# Designing a minibinder against a Paracidovorax glyoxalase family protein

The target was a glyoxalase/bleomycin resistance/dioxygenase family protein from Paracidovorax.

Target sequence: MISFIFPNIFFQDPGLLLQFYVVELSLFEISADYGMNSRLIVAKENPNVGLVISEGDPAPVSSRPLFTMVVTEIEALFHRLANFNFSTGAELLTKQSLFEWPLGQNMTLKDPAGNIFIIERPYAA

Starting binder sequence: MTIREQLEARKAALRAAILQHGADSPQFRKAVRSLFNFAMATRNTKMARRVVKFARNNPDDYGDILRAWN

This is the structural model for those sequences.
């Protein structure tokens, strides 16, 4: 039985990743410190969803999304992020408006290490 | 397969098409049309409206859907 899956995200300055995911995005909180500049962050309302943020050389990045975060509310989050000045080098790649398609709404971001990911609110069935 | 199962298969195919080929691909456009046609055939007005809203934002690609809706 698989209980959790925590992707590992590496960067030369993991403090920038923590600043982005915990403070700027404001969807995660630090849950554990593993030492060696490695920390688990978890979603504020779901500790089974998390990332392990570690010091190290980042994996080669891709134009394809590394993961998708499914959320219940996206419009207020998009408006906040669209007006936000990321100090960490992160970027909201979805510019003027949320991408709307028949299955829901999403936006695409790039974290400080260059990883691309999606935040999506699916429509109800 | 039930109507519900057929709907879910078309939604899954649409998600696979955008992941594999992107929104500007013929594979994605084909999947959008398949979902629209199924929604219309099964009187799923909610899904049909969602597709039409998307088609209005991309009218060069989906004029056929827009004409069918009117």
């Amino acid at each position: 039985m698989i209980s959790f899956i925590f992707p590992n995200i590496f960067f030369q300055d993991p403090g920038l990743l923590l600043q982005f995911y915990v403070v700027e995005l404001s969807l995660f909180e630090i849950s554990a410190d593993y030492g060696m500049n490695s920390r688990l962050i978890v979603a504020k309302e779901n500790p089974n969803v998390g990332l392990v943020i570690s010091e190290g050389d980042p994996a080669p990045v891709s134009s394809r999304p590394l993961f998708t975060m499914v959320v219940t509310e996206i419009e207020a989050l998009f408006h906040r992020l669209a007006n936000f000045n990321f100090s960490t080098g992160a970027e909201l790649l979805t510019k003027q408006s949320l991408f709307e398609w028949p299955l829901g709404q999403n936006m695409t971001l790039k974290d400080p290490a260059g990883n691309i990911f999606i935040i999506e609110r699916p429509y109800a069935a | 397969m039930t109507i519900r199962e057929q709907l879910e298969a078309r939604k899954a195919a649409l998600r696979a098409a955008i992941l594999q080929h992107g929104a500007d691909s013929p594979q994605f456009r084909k999947a959008v049309r398949s979902l629209f046609n199924f929604a219309m055939a099964t009187r799923n007005t909610k899904m049909a409206r969602r597709v039409v809203k998307f088609a209005r934002n991309n009218p060069d690609d989906y004029g056929d859907i827009l004409r069918a809706w009117n």

All structures and effects here were computed rather than measured, with each outcome drawn from a comparison of predicted interfaces.

## Around the target's E100, W101 and P102

The first candidate changed the binder's L to A at position 14, I to L at 18, F to M at 28 and V to P at 51. The predicted effect on binding, judged against the parent sequence (the best design so far), was a reduction. Binder L14 had nestled against the target's W101, P102 and L103, whereas alanine only grazed the tryptophan. The other mutated positions kept their partners. Lost hydrophobic contact was a plausible cause, though proline may also have strained the binder's third helix.

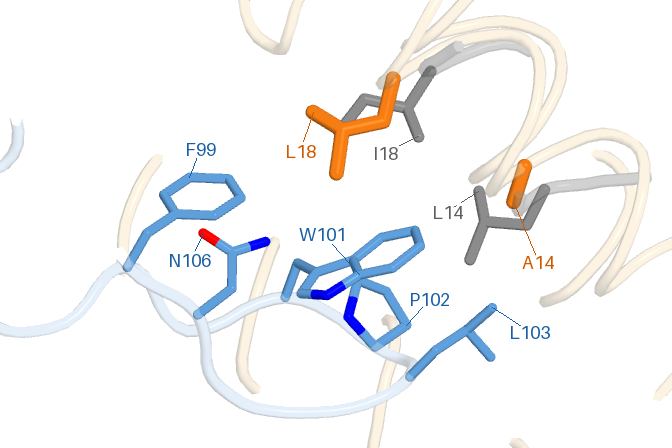
I to L at 18 and L to A at 14 near target F99 and W101 to L103, with old side chains gray, new ones orange and target residues blue. These views use one predicted model apiece and draw its polar contacts as dashes; a bond that most other predictions lack is treated as absent in the text.

K to R at position 53 was worth a look, because it left predicted binding about where it was. Arginine kept the salt bridge to target E100 without lysine's packing against it, suggesting that the positive charge was what counted. The parent sequence stayed unchanged.

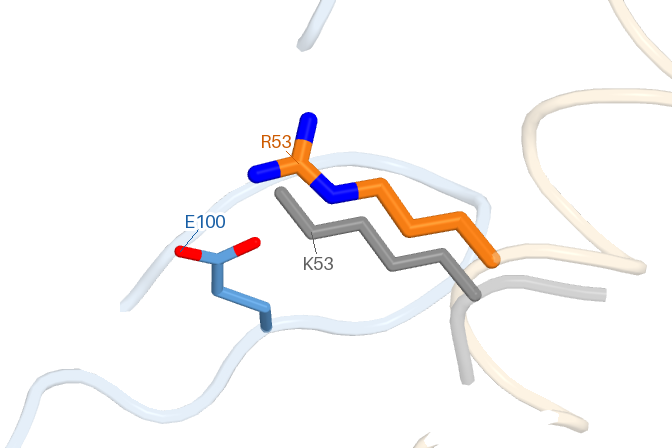
K to R at 53 beside target E100.

## The first helix and the target's L103 and E120

For the candidate with L to M at position 14, R to L at 15, L to R at 19 and F to K at 28, modelled binding strength shrank sharply. The binder could not be placed reliably, so its new contacts were unknown. Leucine could not reproduce binder R15's salt bridge to target E120, and lysine put a charge where binder F28 had met target W101. Either might have hurt.

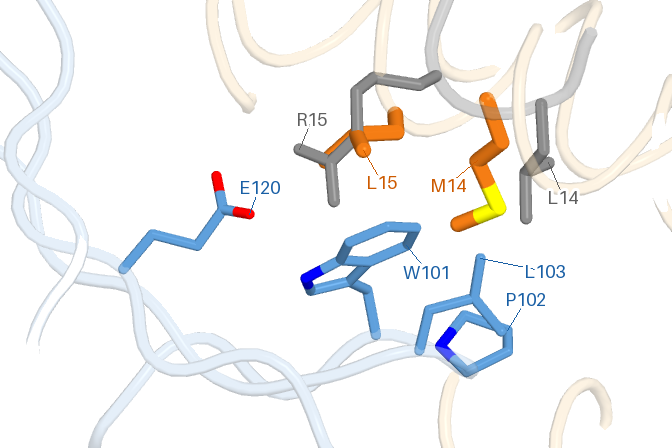
L to M at 14 and R to L at 15 with target W101, P102, L103 and E120.

Per the model, combining K to E at position 11, L to Y at 14, A to H at 23 and F to L at 54 probably lowered affinity a great deal. No dependable complex emerged. In the parent sequence, K11 and L14 both leaned on target L103, so a reversed charge or a bulky ring may have fitted poorly there.

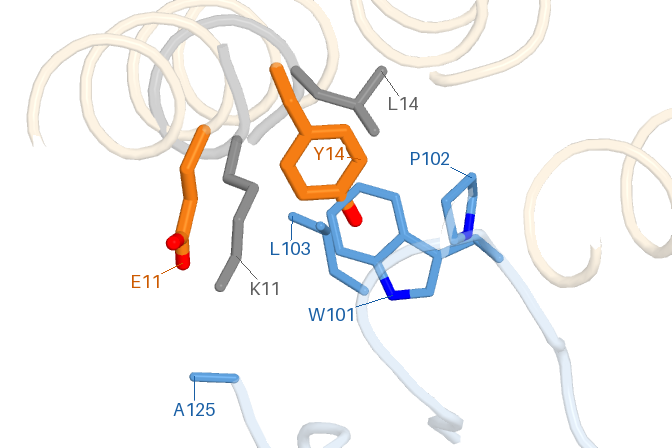
L to Y at 14 and K to E at 11, overlaid on the parent's pose near target W101, P102, L103 and A125.

## The third helix and the target's C-terminal tail

Relative to the parent sequence, R to E at position 15, Q to E at 20, R to K at 50 and F to V at 54 made the predicted interaction much weaker. The binder's placement was uncertain. Glutamate at 15 would be expected to repel target E120, and valine offered less surface than the phenylalanine that had spanned target F99, W101 and P102.

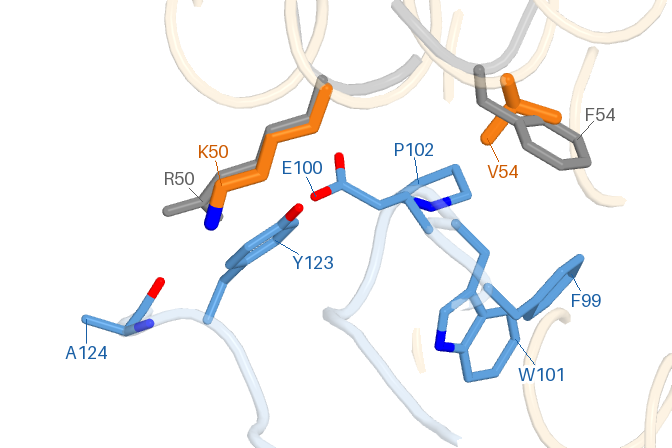
F to V at 54 and R to K at 50, overlaid on the parent's pose near target F99 to P102, Y123 and A124.

The next candidate carried L to V at position 14, I to V at 18, K to M at 46 and R to F at 50. The computed effect was a drop in binding. Binder M46 and F50 both reached target A125, but position 50 lost its hydrogen bond to the backbone of target A124. The shorter valines gave up target P102 (from 14) and F99 (from 18), and binder F54 also left that phenylalanine. Extra contact with the tail apparently did not repay these losses.

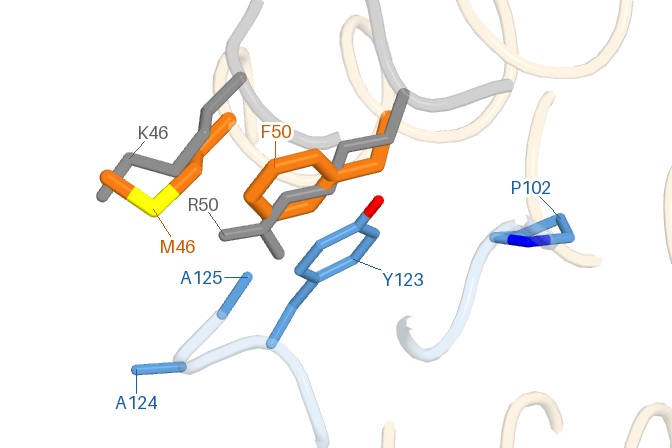
R to F at 50 and K to M at 46 with target P102, Y123, A124 and A125.

## Where the first and third helices meet the target

A candidate with L to D at position 14, R to E at 15, V to A at 51 and F to A at 54 deserved a look, because it severely impaired predicted binding. The model found no convincing arrangement. All four original side chains had touched the target's W101 to L103 stretch, a hydrophobic surface that acids and small alanines would probably cover badly.

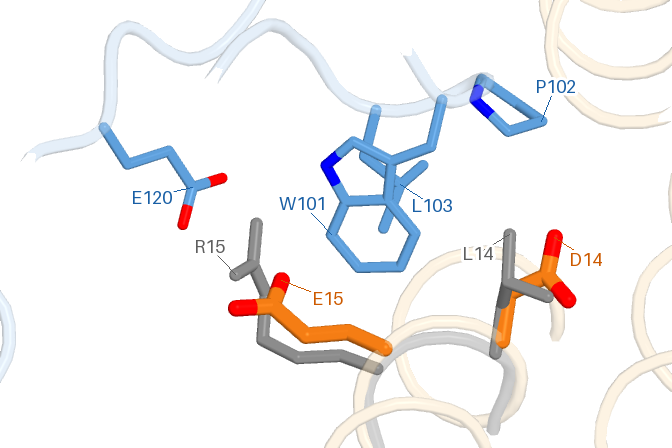
R to E at 15 and L to D at 14, overlaid on the parent's pose near target W101, P102, L103 and E120.

With R to K at position 4, R to A at 15, R to S at 50 and F to Y at 54, the expected strength of binding fell. Binder A15 lost the salt bridge to target E120, and binder Y54 no longer lay against target F99. Serine at 50 hydrogen bonded to the target's backbone at P102 instead of A124, which seemingly did not compensate.

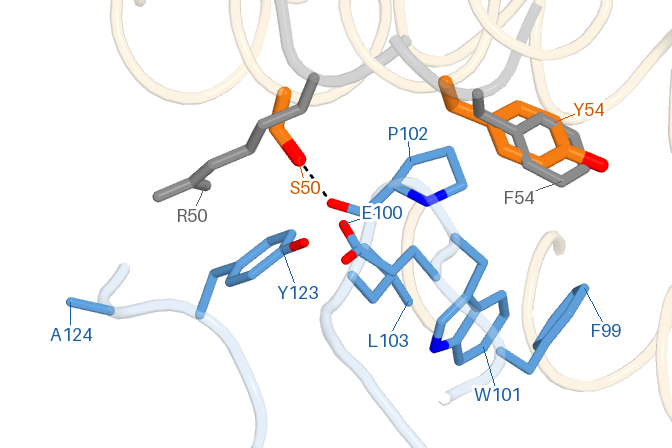
F to Y at 54 and R to S at 50 with target F99 to L103, Y123 and A124.

## Along the target's F99 and W101

According to the model, A to G at position 23 probably did not alter affinity. This binder loop alanine had only brushed target F99, and glycine made no lasting contact, so there seemed little to lose. The mutation was not kept.

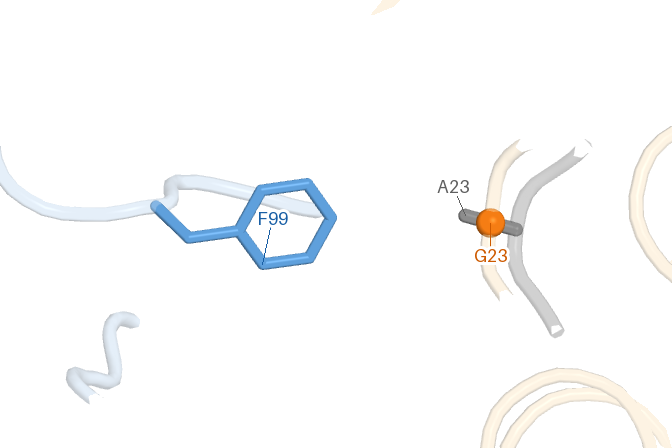
A to G at 23 near target F99.

Compared with the parent sequence, R to W at position 4, L to F at 14, R to K at 15 and V to A at 51 made the modelled interaction far weaker. There was no trustworthy structure to explain why. Position 14 stayed hydrophobic and 15 stayed positive, hinting that shape mattered too, although the other mutations could have been responsible.

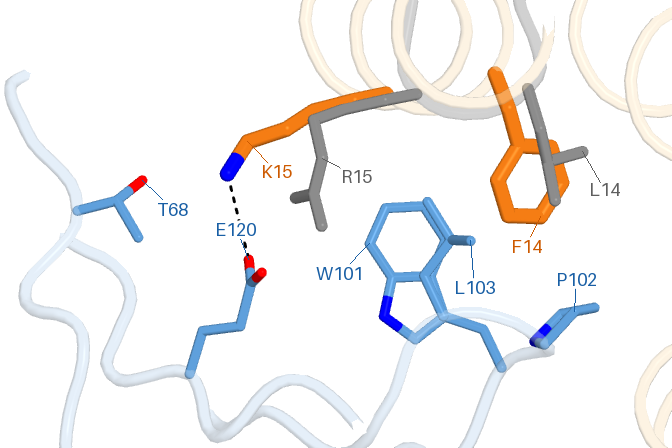
L to F at 14 and R to K at 15 with target W101, P102, L103 and E120.

The predicted effect of I to Y at position 18, judged against the parent sequence, was a large improvement in binding. Like isoleucine, tyrosine rested on target F99 and W101, but its broad ring plausibly fitted those aromatic neighbours better. Nearby, binder Q20 gained a backbone hydrogen bond to target R64, and binder A23 settled onto target F99. This candidate became the parent sequence.

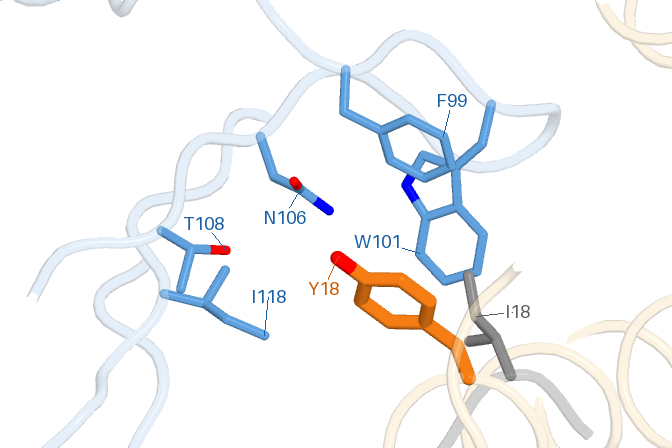
I to Y at 18 among target F99, W101, N106, T108 and I118.

Y to K at position 18 merited a look, because it impaired computed binding. Lysine still lay along target F99 and W101, but binder Q20 lost its bond to target R64. Fresh packing of binder L19 on target P65 and binder K53 on target E100 did not rescue it. A flexible, charged chain seemed a poor substitute for a ring, and tyrosine stayed.

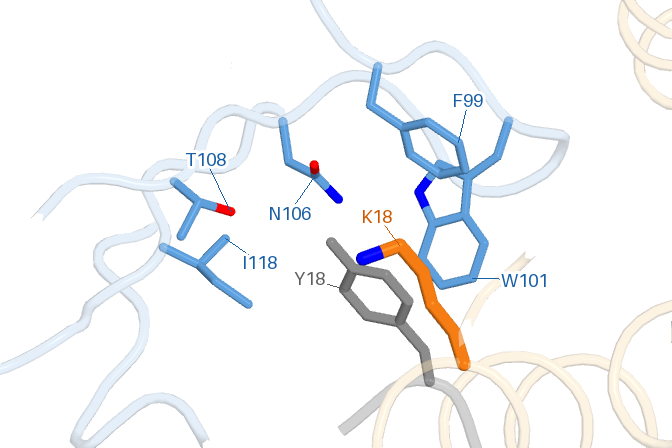
Y to K at 18 among target F99, W101, N106, T108 and I118.

For the candidate with A to L at position 9, R to E at 49, K to R at 53 and F to L at 54, predicted binding strength grew. Binder L54 kept target F99 and P102 while releasing W101, and binder L35 gained contact with target P102. Binder R53 preserved the salt bridge to target E100, while positions 9 and 49 had no stable target contact before or after. The smaller leucine may have let the helices settle differently, but no single mutation could be credited. All four passed into the parent sequence.

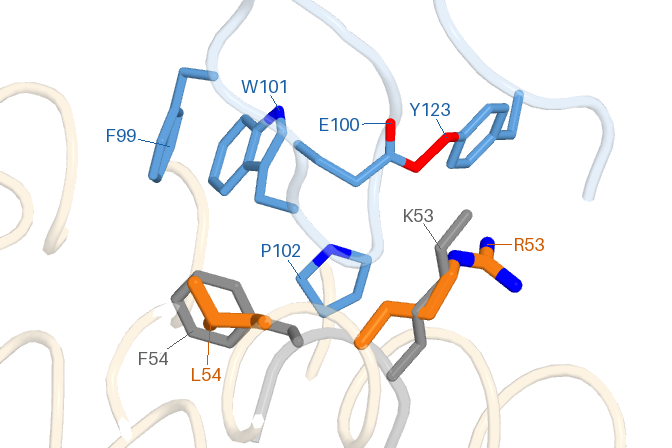
F to L at 54 and K to R at 53 with target F99 to P102 and Y123.

## Across the interface, from target R64 to A124

Per the model, L to A at position 14, Y to H at 18, A to S at 23 and R to G at 50 probably cut affinity steeply. No reliable placement was found. In the updated parent sequence, Y18 also hydrogen bonded to target N106, and R50 touched target P102 as well as the tail. Shortening both, along with binder L14, likely removed several supports at once.

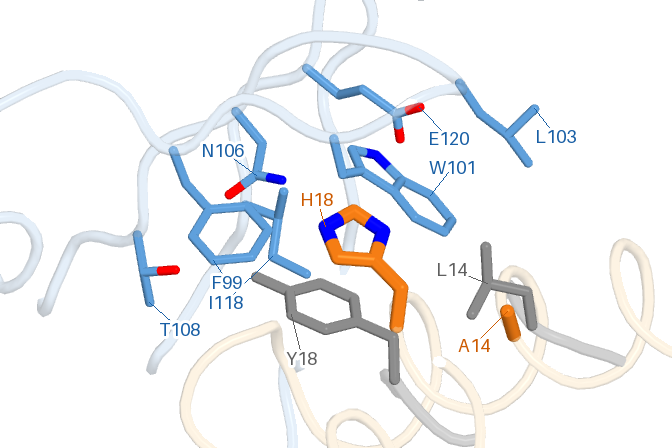
Y to H at 18 and L to A at 14 with target F99, W101, L103 and N106.

Relative to the parent sequence, K to Y at position 11, Q to W at 20, F to I at 28 and R to M at 50 made the predicted interaction much weaker. The new contacts could not be established. Methionine lacked arginine's hydrogen bond donors for the backbone of target A124, and isoleucine removed a ring beside target W101, but the cause remained unresolved.

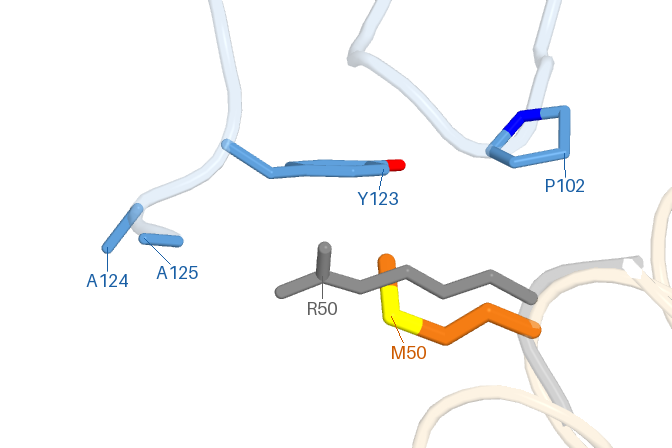
R to M at 50, overlaid on the parent's pose near target P102, Y123, A124 and A125.

Another candidate combined R to K at position 15, A to L at 23, R to Y at 50 and N to L at 57. The modelled effect was a large reduction in binding, with no clear docking geometry. The two arginines had made polar links to target E120 and the backbone of target A124, which lysine and tyrosine may have failed to reproduce.

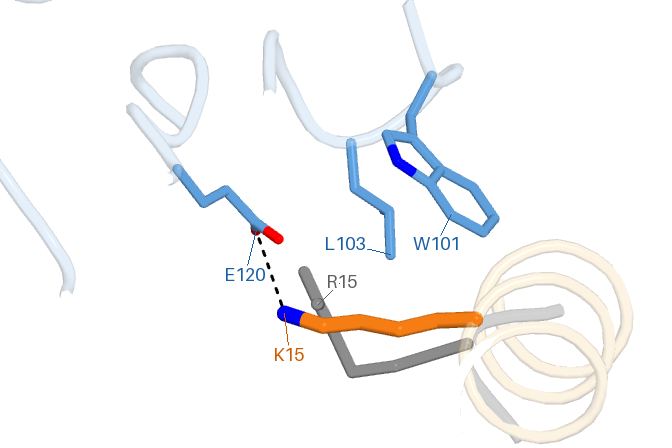
R to K at 15 with target W101, L103 and E120.

Q to H at position 20 was worth examining, because it weakened predicted binding. The backbone hydrogen bond to target R64 survived, so the contacts did not explain the loss.

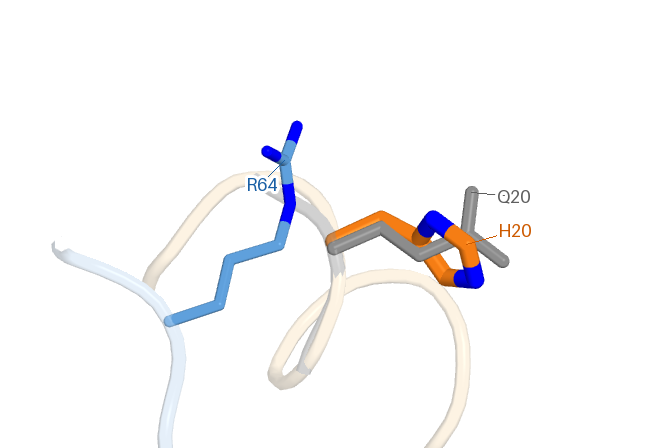
Q to H at 20 beside target R64.

## The side chains flanking target W101

For the candidate with F to N at position 28, computed binding strength shrank. Phenylalanine had reached from the binder's second helix to target W101, whereas the smaller, polar asparagine held no consistent target contact. As a lone mutation, it pointed to the value of hydrophobic bulk here.

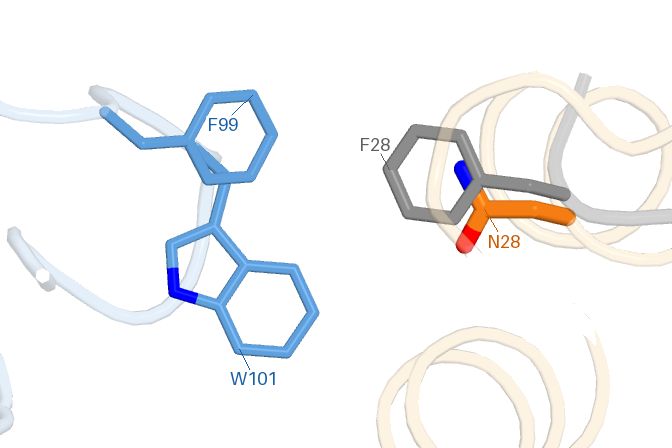
F to N at 28 near target F99 and W101.

By the model's estimate, R to G at position 15 probably lowered affinity. Arginine had pressed against target W101 and L103 while pairing with target E120. Glycine only skimmed the first two and lost the salt bridge, and its flexibility may also have loosened the helix.

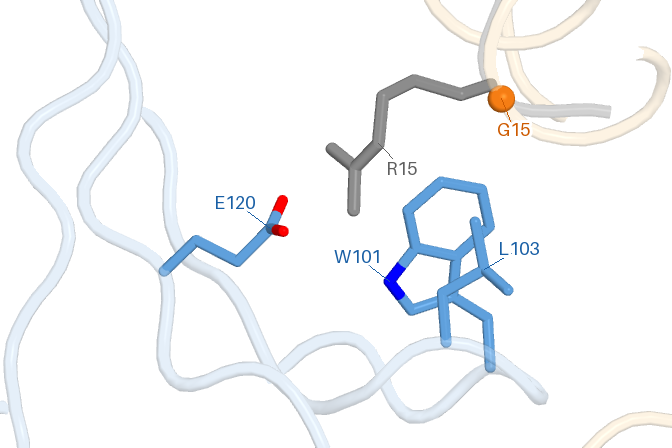
R to G at 15 with target W101, L103 and E120.

## What the target wants from a binder

The best design carried I to Y at position 18, A to L at 9, R to E at 49, K to R at 53 and F to L at 54. It was predicted to bind far better than the start, with a confidently modelled interface.

Final binder sequence: MTIREQLELRKAALRAAYLQHGADSPQFRKAVRSLFNFAMATRNTKMAERVVRLARNNPDDYGDILRAWN

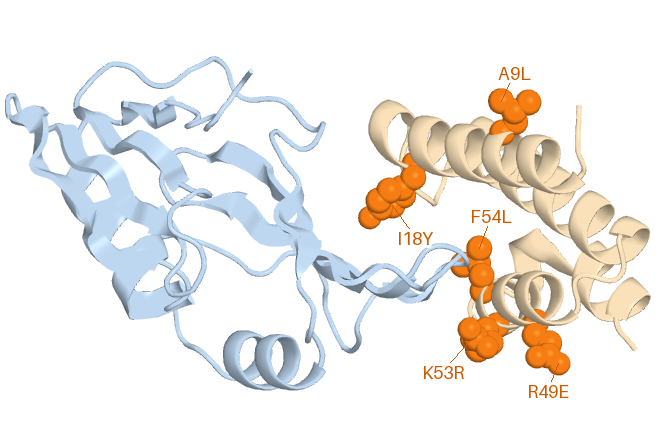
The final complex, with the target pale blue, the binder pale orange and side chains that differ from the start as orange spheres.

The predictions favored a binder that enclosed the target's F99, W101, P102 and L103 in well-fitted hydrophobic side chains. The clearest gain came from tyrosine at binder position 18, which outdid isoleucine and lysine against the two target rings and, in the final design, hydrogen bonded to target N106. Binder L14 and F28 covered target W101, binder L35, V51 and L54 gathered around target P102, and binder K11 and A23 met target L103 and F99, respectively.

Around that patch, the predictions favored polar anchors: arginine at binder position 15 for target E120, lysine or arginine at 53 for target E100, and glutamine over histidine at 20, beside target R64. Arginine at 50 appeared to suit the target's tail, although it, like binder L14, was only ever changed alongside other residues.

The models argued against a small polar residue at binder position 28, lysine at 18 or glycine at 15. Less directly, they disfavored resizing the leucine at 14, placing acids at 14 or 15, and trading central packing for more contact with the target's tail.